The target is a Rap1a immunity protein domain-containing protein from Comamonas.

Target sequence: MKTFISILMLLACGAVAAQPAPKLNERLLRAALEDSLKDADSAKFKNIRYKPSEVGLWKMCGQVNAKNGYGAYSGFERFIGFAIKNQGEPLQYLVLSIGEAAESLCAKDGLN

Starting nanobody, numbered sequentially along its chain: EVQLVESGGGLVQAGGSLRLSCVASGINISDSALAWYRQPPGNERDWVATISADKIYYADSVKGRFTVSRDNAKNTLYLQMNSLEPEDTATYYCWDMLEGIWGQGTLVTVSS

Here is the predicted structure of the unmutated complex.
């Protein structure tokens, strides 16, 4: 929520909040998942959610479903990661975890 | 109580090298997602690098010059900075990305 509240931001925690998350770039997100998935190019995404953390940084949770080693989709799994956009640099995604740990971490932040 | 304490900053000539340390307590860095951030004088914090499990990510501005590593026995995160440029002048912070805990920072000044 970018609402506002510039004055309230100074009272709440002093963070520069309410920055809009970058538009989802699925190609880059698939690339960030290559080491975690058997077939990252097949990945389908849903329920991508963001929580601002620092300037140019958003905690990211979502669900991913990709073909396994047998070429079959077996269902969506939760993932947690970050979207990072430094000034003057390209967008990057970092994926920290997929599966049970990601479900727990995403639920902790209300992003499930 | 989680604490992160940075050290190793100082004055260095352009082209030189420094190694920063971040000693953690209250967490086990082998199970953490840790980042280096920097804040140039008069500017906002910029992401530098992240280590999570066996994955390491770098900002474009430092790729090839900076290397992140950790020593789990000492619960310590390192940033090896080579080929330093005046634009690398900043206070460098260690940050726990999931717990949201910052260190106090260590100043690096790169002179021409």
């Amino acid at each position: 929520m970018k609402t506002f509240i510039s004055i309230l931001m100074l009272l709440a925690c002093g963070a520069v909040a309410a920055q809009p998350a970058p538009k989802l770039n699925e190609r880059l997100l698939r690339a960030a998942l290559e080491d975690s998935l058997k077939d990252a190019d097949s990945a389908k995404f849903k329920n991508i959610r963001y929580k601002p953390s620092e300037v140019g940084l958003w905690k990211m949770c979502g669900q991913v479903n990709a073909k396994n080693g047998y070429g079959a989709y077996s269902g969506f799994e939760r993932f947690i990661g970050f979207a990072i956009k430094n000034q003057g640099e390209p967008l990057q995604y970092l994926v920290l975890s997929i599966g049970e740990a990601a479900e727990s971490l995403c639920a902790k932040d209300g992003l499930n | 109580e989680v604490q992160l304490v940075e050290s190793g900053g100082g004055l260095v000539q352009a082209g030189g090298s420094l190694r920063l340390s971040c000693v953690a307590s209250g967490i086990n860095i082998s199970d953490s997602a840790l980042a280096w951030y920097r804040q140039p004088p008069g500017n906002e914090r910029d992401w530098v690098a992240t280590i999570s499990a066996d994955k390491i990510y770098y900002a474009d501005s430092v790729k090839g010059r900076f290397t992140v590593s950790r020593d789990n026995a000492k619960n310590t995160l390192y940033l090896q900075m080579n080929s330093l440029e005046p634009e690398d002048t900043a206070t460098y912070y260690c940050w726990d990305m999931l717990e949201g805990i910052w260190g106090q920072g260590t100043l690096v000044t790169v002179s021409s």

All structures and binding effects here are computed, not measured, and may be mistaken.

What happens with asparagine in place of the binder's Thr50 and serine in place of Tyr57, two CDR2 residues that rest against the target's Leu94?

Result: The pair is expected to reduce affinity sharply, so the starting design remains the incumbent, the best so far. Asn50 still meets Leu94, but Ser57 hardly reaches it. Stripping an aromatic ring from this hydrophobic spot is a likely cost, though the two mutations cannot be judged separately.

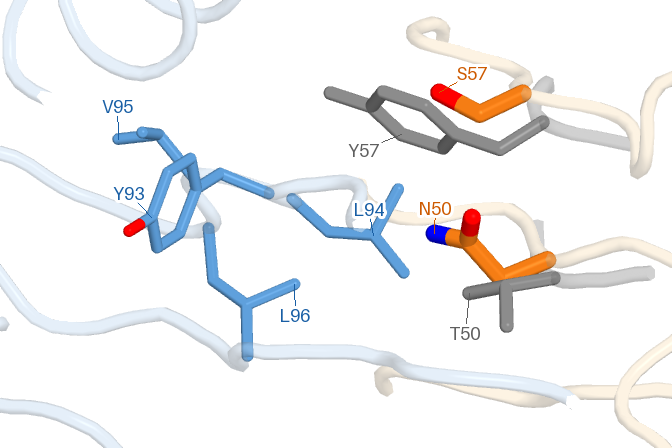
Asn50 and Ser57 near target Leu94, with old side chains gray, new ones orange and target residues blue. These views use one predicted model apiece and draw its polar contacts as dashes; some don't hold up in repeat predictions, and the text doesn't count them.

What about aspartate in place of Ser52, which grazes target Leu96, and tyrosine in place of Ala59, which grazes target Asn86, Glu89 and Gln92?

Result: A large reduction in affinity is expected, and the incumbent stays. Asp52 presses against Leu96 and Tyr59 hydrogen-bonds to Glu89, but the binder's Tyr58 and Asp60 lose their backbone hydrogen bonds to the target. The bulky ring may displace its neighbours, and a carboxylate is a poor partner for leucine.

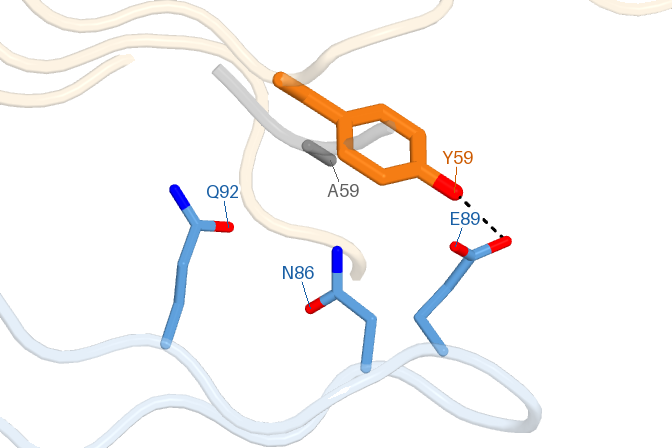
Tyrosine in place of Ala59, beside target Asn86, Glu89 and Gln92.

How does the binder fare with alanine in place of Ser32, which has no stable target contact, and valine in place of Ala33, which lies against target Leu96?

Result: These CDR1 mutations are expected to enhance affinity, and the design becomes the incumbent. Ala32 makes no lasting contact, while Val33 keeps the one with Leu96. Valine probably covers that leucine more fully, although neither mutation is tested alone. Elsewhere, binder Lys55 loses its hydrogen bond to target Ser36, and binder Leu98 eases away from Leu96.

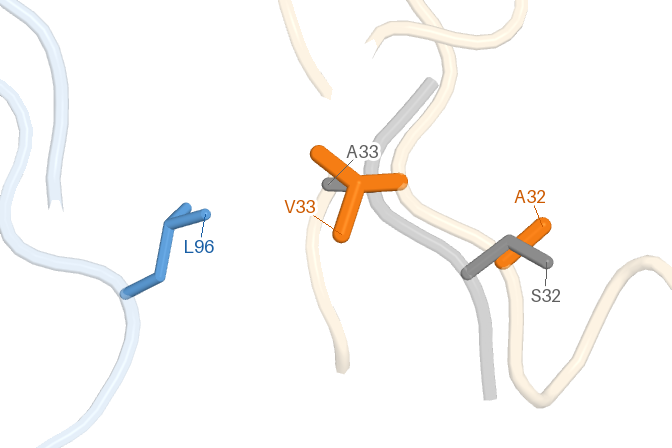
The mutations to Ala32 and Val33, with target Leu96.

Does it matter if leucine stands in place of Glu99, a CDR3 residue that forms a salt bridge with target Lys108?

Result: Expected affinity is essentially unchanged, and the mutation is not kept. Leu99 gives up the bridge and finds no other partner. The bridge apparently adds little, as is common when water competes for both charges.

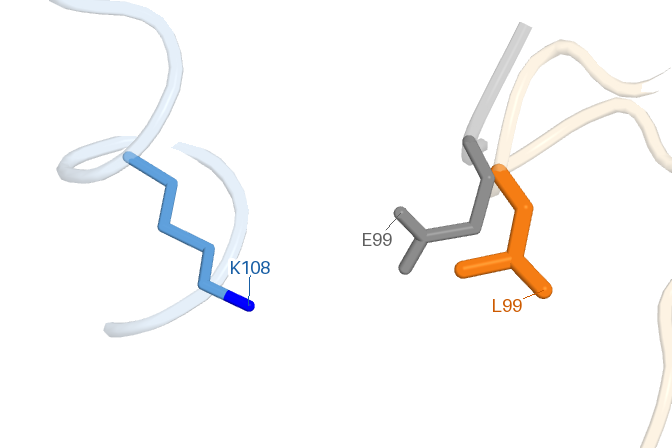
Leucine in place of Glu99, with target Lys108.

What comes of glutamine in place of Leu98, a CDR3 residue in light contact with target Lys59, Phe82, Leu96 and Leu105?

Result: This is expected to reduce affinity, so leucine stays. Gln98 retains only a faint contact with Leu105, and binder Ser61 loses a backbone hydrogen bond to target Glu89. A polar amide probably suits this largely hydrophobic patch less well than even a loosely seated leucine.

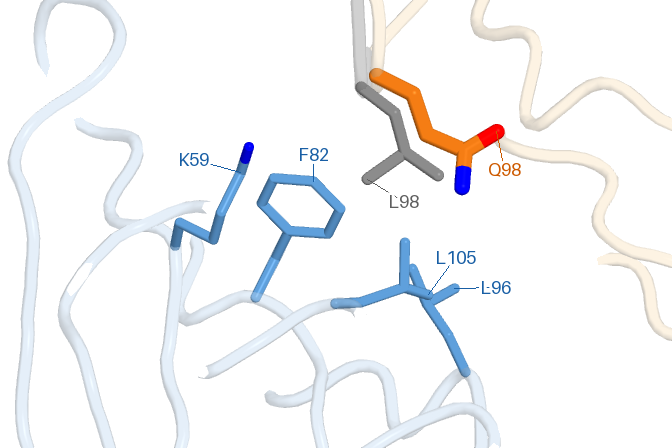
Glutamine in place of Leu98, with target Lys59, Phe82, Leu96 and Leu105.

The binder's Tyr57 leans on target Leu94 and hydrogen-bonds to the backbone of target Val95. What does tryptophan do in its place?

Result: Tryptophan is expected to enhance affinity and joins the incumbent. Trp57 gives up the hydrogen bond but spans target Leu94 and Leu96, suggesting that broad nonpolar coverage matters more here than the hydroxyl. Binder Lys55 regains its bond to target Ser36, while binder Asp60 and Ser61 lose backbone bonds to target Glu89.

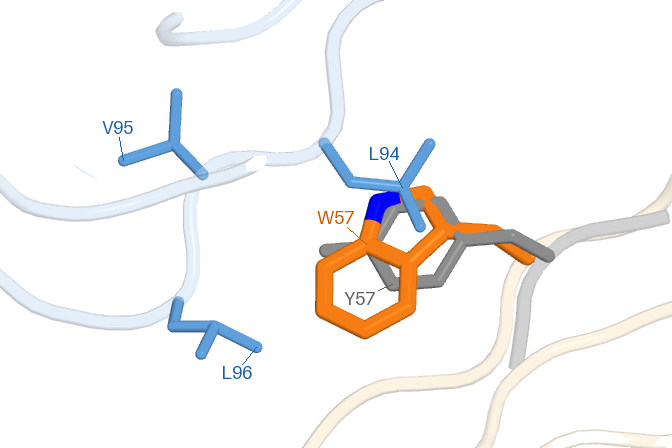
Tryptophan in place of Tyr57, beside target Leu94, Val95 and Leu96.

What follows from histidine in place of Val33, which sits on target Leu96, together with glutamine in place of Glu99, the partner of target Lys108?

Result: Reduced affinity is expected, and neither mutation is kept. His33 still contacts Leu96, while Gln99 loses the salt bridge. Since losing that bridge made little difference earlier, the likelier cause is histidine, a larger and more polar neighbour for leucine than valine is.

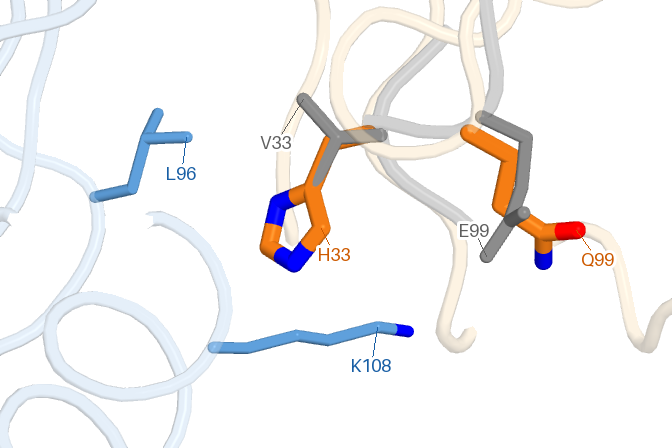
The mutations to His33 and Gln99, with target Leu96 and Lys108.

Binder Thr50 contacts target Leu94, Tyr58 makes a backbone hydrogen bond to target Gln92, and Glu99 pairs with target Lys108. What if isoleucine, phenylalanine and methionine take their respective places?

Result: The combination is expected to reduce affinity greatly and is dropped. Ile50 stays on Leu94, Phe58 only skims Gln92, and Met99 has no stable partner. Binder Trp47 also loses its contact with Leu94 and its backbone bond to target Asn86. The added hydrophobicity may come at the price of a disturbed fit.

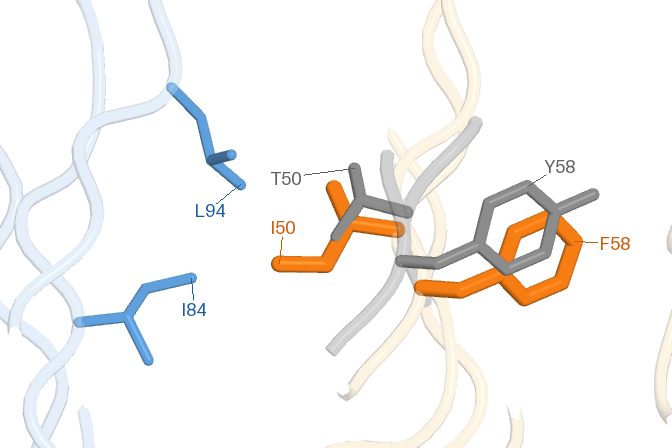
The mutations to Ile50 and Phe58, with target Ile84 and Leu94.

What about valine in place of Ala59, leucine in place of Glu99 and glutamate in place of Gly100? The alanine brushes target Asn86, Glu89 and Gln92, Glu99 bridges to target Lys108, and the glycine has no regular contact.

Result: Enhanced affinity is expected, and all three mutations pass into the incumbent. Val59 keeps the same light contacts and Leu99 loses the bridge. Glu100 hydrogen-bonds to target Ser53 and lies against target Lys59, which also gains a backbone hydrogen bond with binder Leu98. These polar contacts are a plausible source of the gain, though no design isolates Glu100.

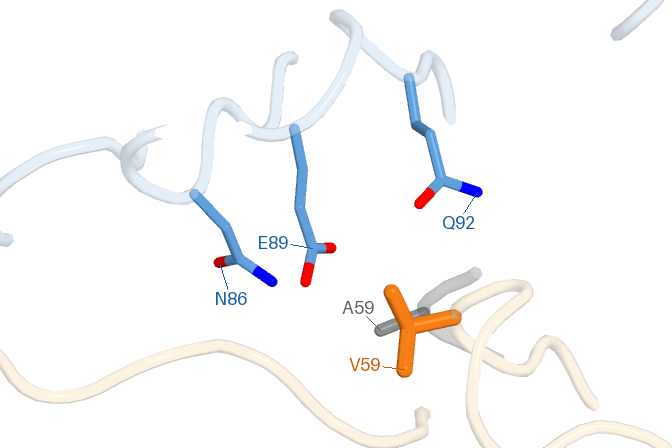
Valine in place of Ala59, beside target Asn86, Glu89 and Gln92.

How does a design fare with glycine in place of Lys55, arginine in place of Val59 and lysine in place of Leu98? Lys55 forms a salt bridge with target Asp35 and hydrogen bonds to target Ser36 and Val95. Val59 lies near target Glu89, and Leu98 engages target Lys59 and Leu96.

Result: Affinity is expected to fall steeply, and the incumbent holds. The binder cannot be placed reliably on the target, so its new contacts are unknown. Plausibly, glycine forfeits the polar links, while the new lysine brings positive charge close to target Lys59.

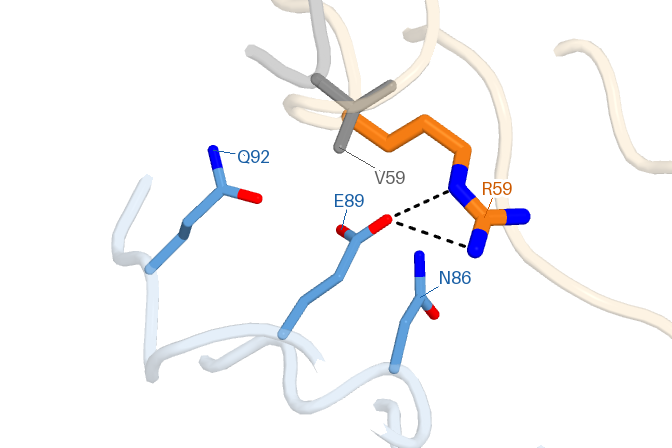
Arginine in place of Val59, with target Asn86, Glu89 and Gln92.

Binder Val33 and Leu98 both touch target Leu96, while Val59 lightly meets target Glu89 and its neighbours. What happens with tryptophan in place of Val33, glycine in place of Val59 and alanine in place of Leu98?

Result: Together they are expected to reduce affinity substantially, and none is kept. Trp33 reaches target Ile80, Leu96, Ser97 and Leu105, but Ala98 merely grazes target Lys108, and binder Lys55, Trp95 and Met97 each lose a contact. The large ring may shift the binder without making up for the missing leucine.

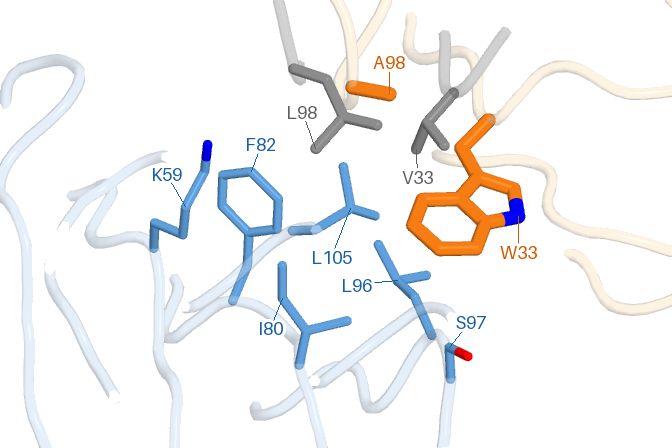
The mutations to Trp33 and Ala98, with target Ile80, Phe82, Leu96 and Leu105.

What is the effect of valine in place of Ser52, at the edge of target Leu96, and glycine in place of Leu98, which contacts target Leu96 and Lys59?

Result: Much lower affinity is expected, leaving the incumbent unchanged. Val52 still only brushes Leu96, Gly98 makes no lasting contact, and binder Lys55 loses its bond to target Ser36. Glycine removes hydrophobic surface and may also loosen CDR3.

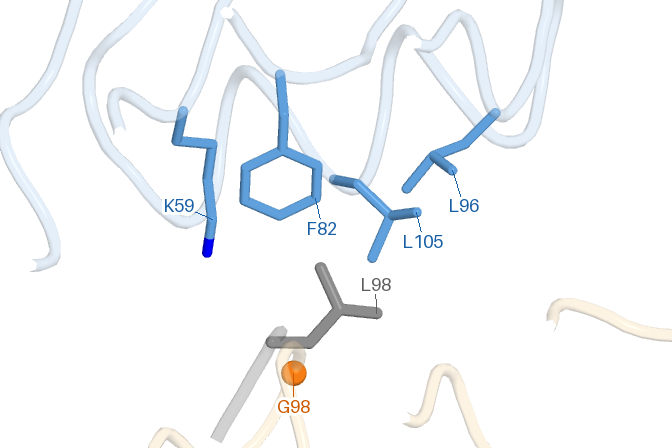
Glycine in place of Leu98, with target Lys59, Phe82, Leu96 and Leu105.

What about tyrosine in place of Leu98, which meets target Lys59 and Leu96, and glycine in place of Glu100, which meets target Ser53 and Lys59?

Result: The design is expected to reduce affinity and is set aside. Tyr98 rests against Lys59 and Leu96 but lacks leucine's backbone hydrogen bond, and Gly100 loses the glutamate's contacts. This supports a role for the polar links around Lys59, without showing which mutation costs more.

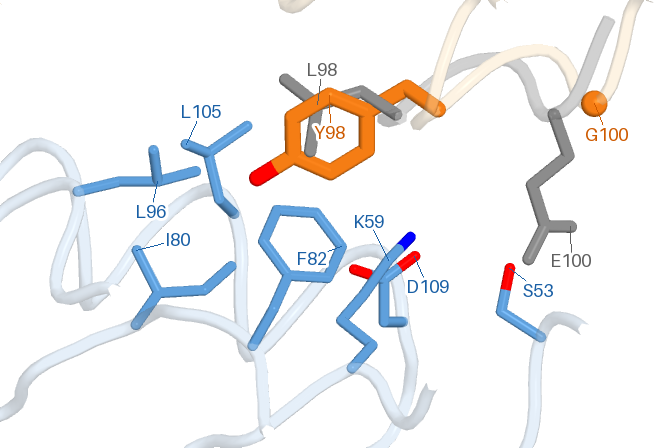
The mutations to Tyr98 and Gly100, with target Ser53, Lys59, Phe82 and Leu96.

How does glutamate alone do in place of Leu98, which lies on target Leu96 and makes a backbone hydrogen bond to target Lys59?

Result: A reduction in affinity is expected, so Leu98 remains. Glu98 makes only glancing contact with both residues. Despite the nearby positive charge, this position seems to prefer a nonpolar side chain, as the glutamine design also suggests.

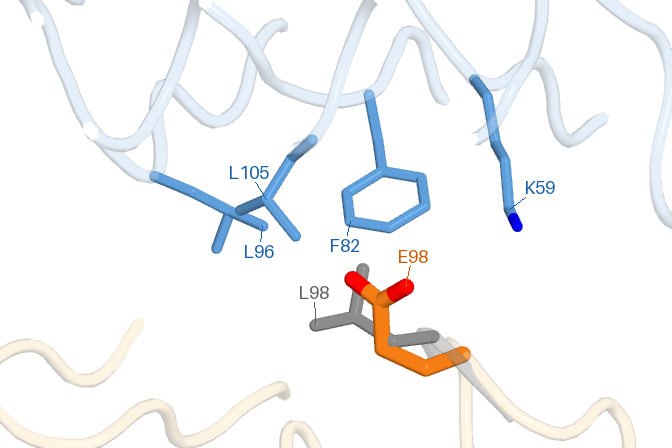
Glutamate in place of Leu98, with target Lys59, Phe82, Leu96 and Leu105.

What happens with arginine in place of Ser52, which skims target Leu96, and serine in place of Val59, which skims target Asn86, Glu89 and Gln92?

Result: These mutations are expected to reduce affinity and are not carried forward. Arg52 lies along Leu96 and hydrogen-bonds to its backbone, while Ser59 keeps the light contacts. Binder Asp60 and Ser61 regain bonds to Glu89, but Lys55 loses its bond to target Ser36 and Leu98 its bond to target Lys59. The lost bonds may matter more, though the contacts do not settle it.

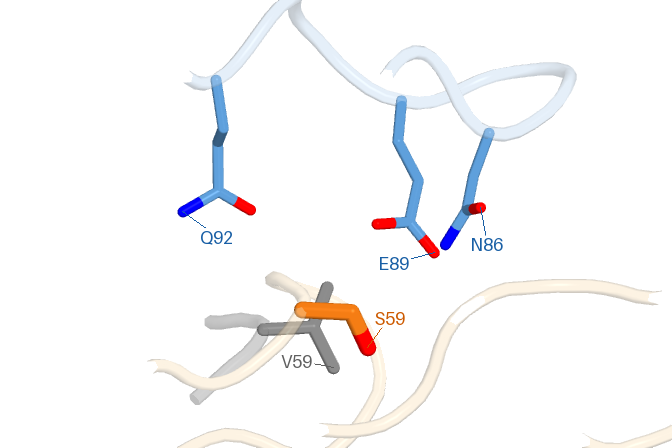
Serine in place of Val59, beside target Asn86, Glu89 and Gln92.

What if arginine in place of Ser52 comes with asparagine in place of Trp57 and phenylalanine in place of Tyr58? Trp57 covers target Leu94, while Ser52 and Tyr58 just reach target Leu96 and Gln92, respectively.

Result: Expected affinity drops sharply, and the incumbent stands. Arg52 again bonds to the Leu96 backbone and Phe58 stays near Gln92, but Asn57 scarcely reaches Leu94, and binder Trp47 loses that contact too. Uncovering Leu94 is a likely cause, echoing the design with Ser57.

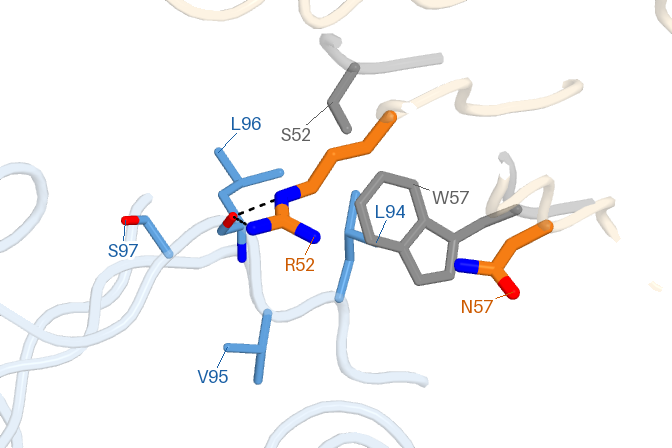
The mutations to Arg52 and Asn57, with target Leu94, Val95, Leu96 and Ser97.

What comes of histidine in place of Thr50, which touches target Leu94, and lysine in place of Leu98, which touches target Lys59 and Leu96?

Result: The pair is expected to reduce affinity severely and is not kept. No dependable arrangement of the complex emerges, so contacts cannot explain the loss. Histidine may crowd Leu94, and lysine may be repelled by target Lys59. Both designs carrying Lys98 lack a reliable placement, though neither tests it alone.

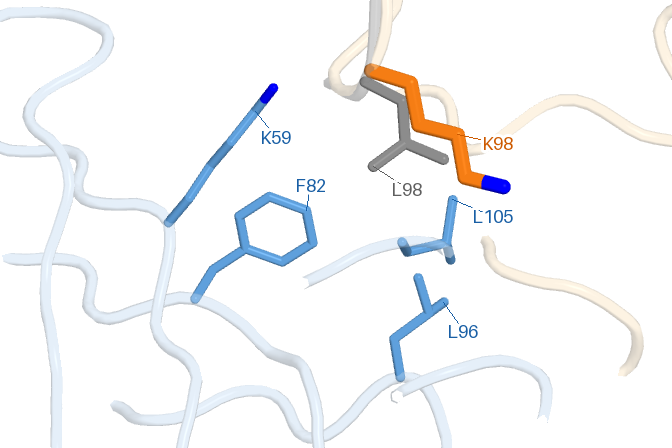
Lysine in place of Leu98, overlaid on the earlier design's pose, with target Lys59, Phe82, Leu96 and Leu105.

The best design overall carries Ala32, Val33, Trp57, Val59, Leu99 and Glu100, which together are expected to enhance affinity greatly over the start, with a confidently modelled interface.

Final sequence: EVQLVESGGGLVQAGGSLRLSCVASGINISDAVLAWYRQPPGNERDWVATISADKIWYVDSVKGRFTVSRDNAKNTLYLQMNSLEPEDTATYYCWDMLLEIWGQGTLVTVSS

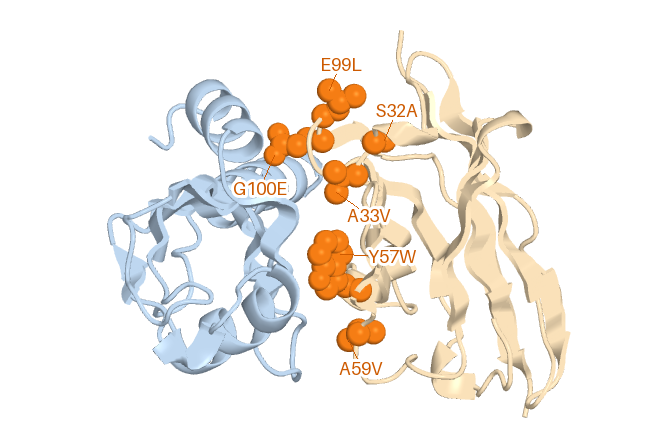
The final complex, with the target pale blue, the binder pale orange and the mutated side chains as orange spheres.

The predictions favor a binder that covers the target's hydrophobic strand residues. Binder Trp47, Thr50 and Trp57 gather on target Leu94, Val33 and Leu98 on target Leu96, and Trp95 and Met97 on target Leu57, with Met97 also reaching target Phe82. Position 57 does best with a large aromatic ring, 33 with a compact hydrophobic side chain and 98 with leucine. Polar contacts flank this core: binder Lys55 meets target Asp35 and Ser36, and binder Glu100 meets target Ser53 and Lys59. The salt bridge from binder position 99 appears dispensable.

The predictions disfavor polar or charged residues at binder position 98. On the less certain evidence of combined mutations, they also disfavor shrinking 57 or 98, placing bulky residues at 33 or 59, and replacing Thr50, Ser52 or Lys55.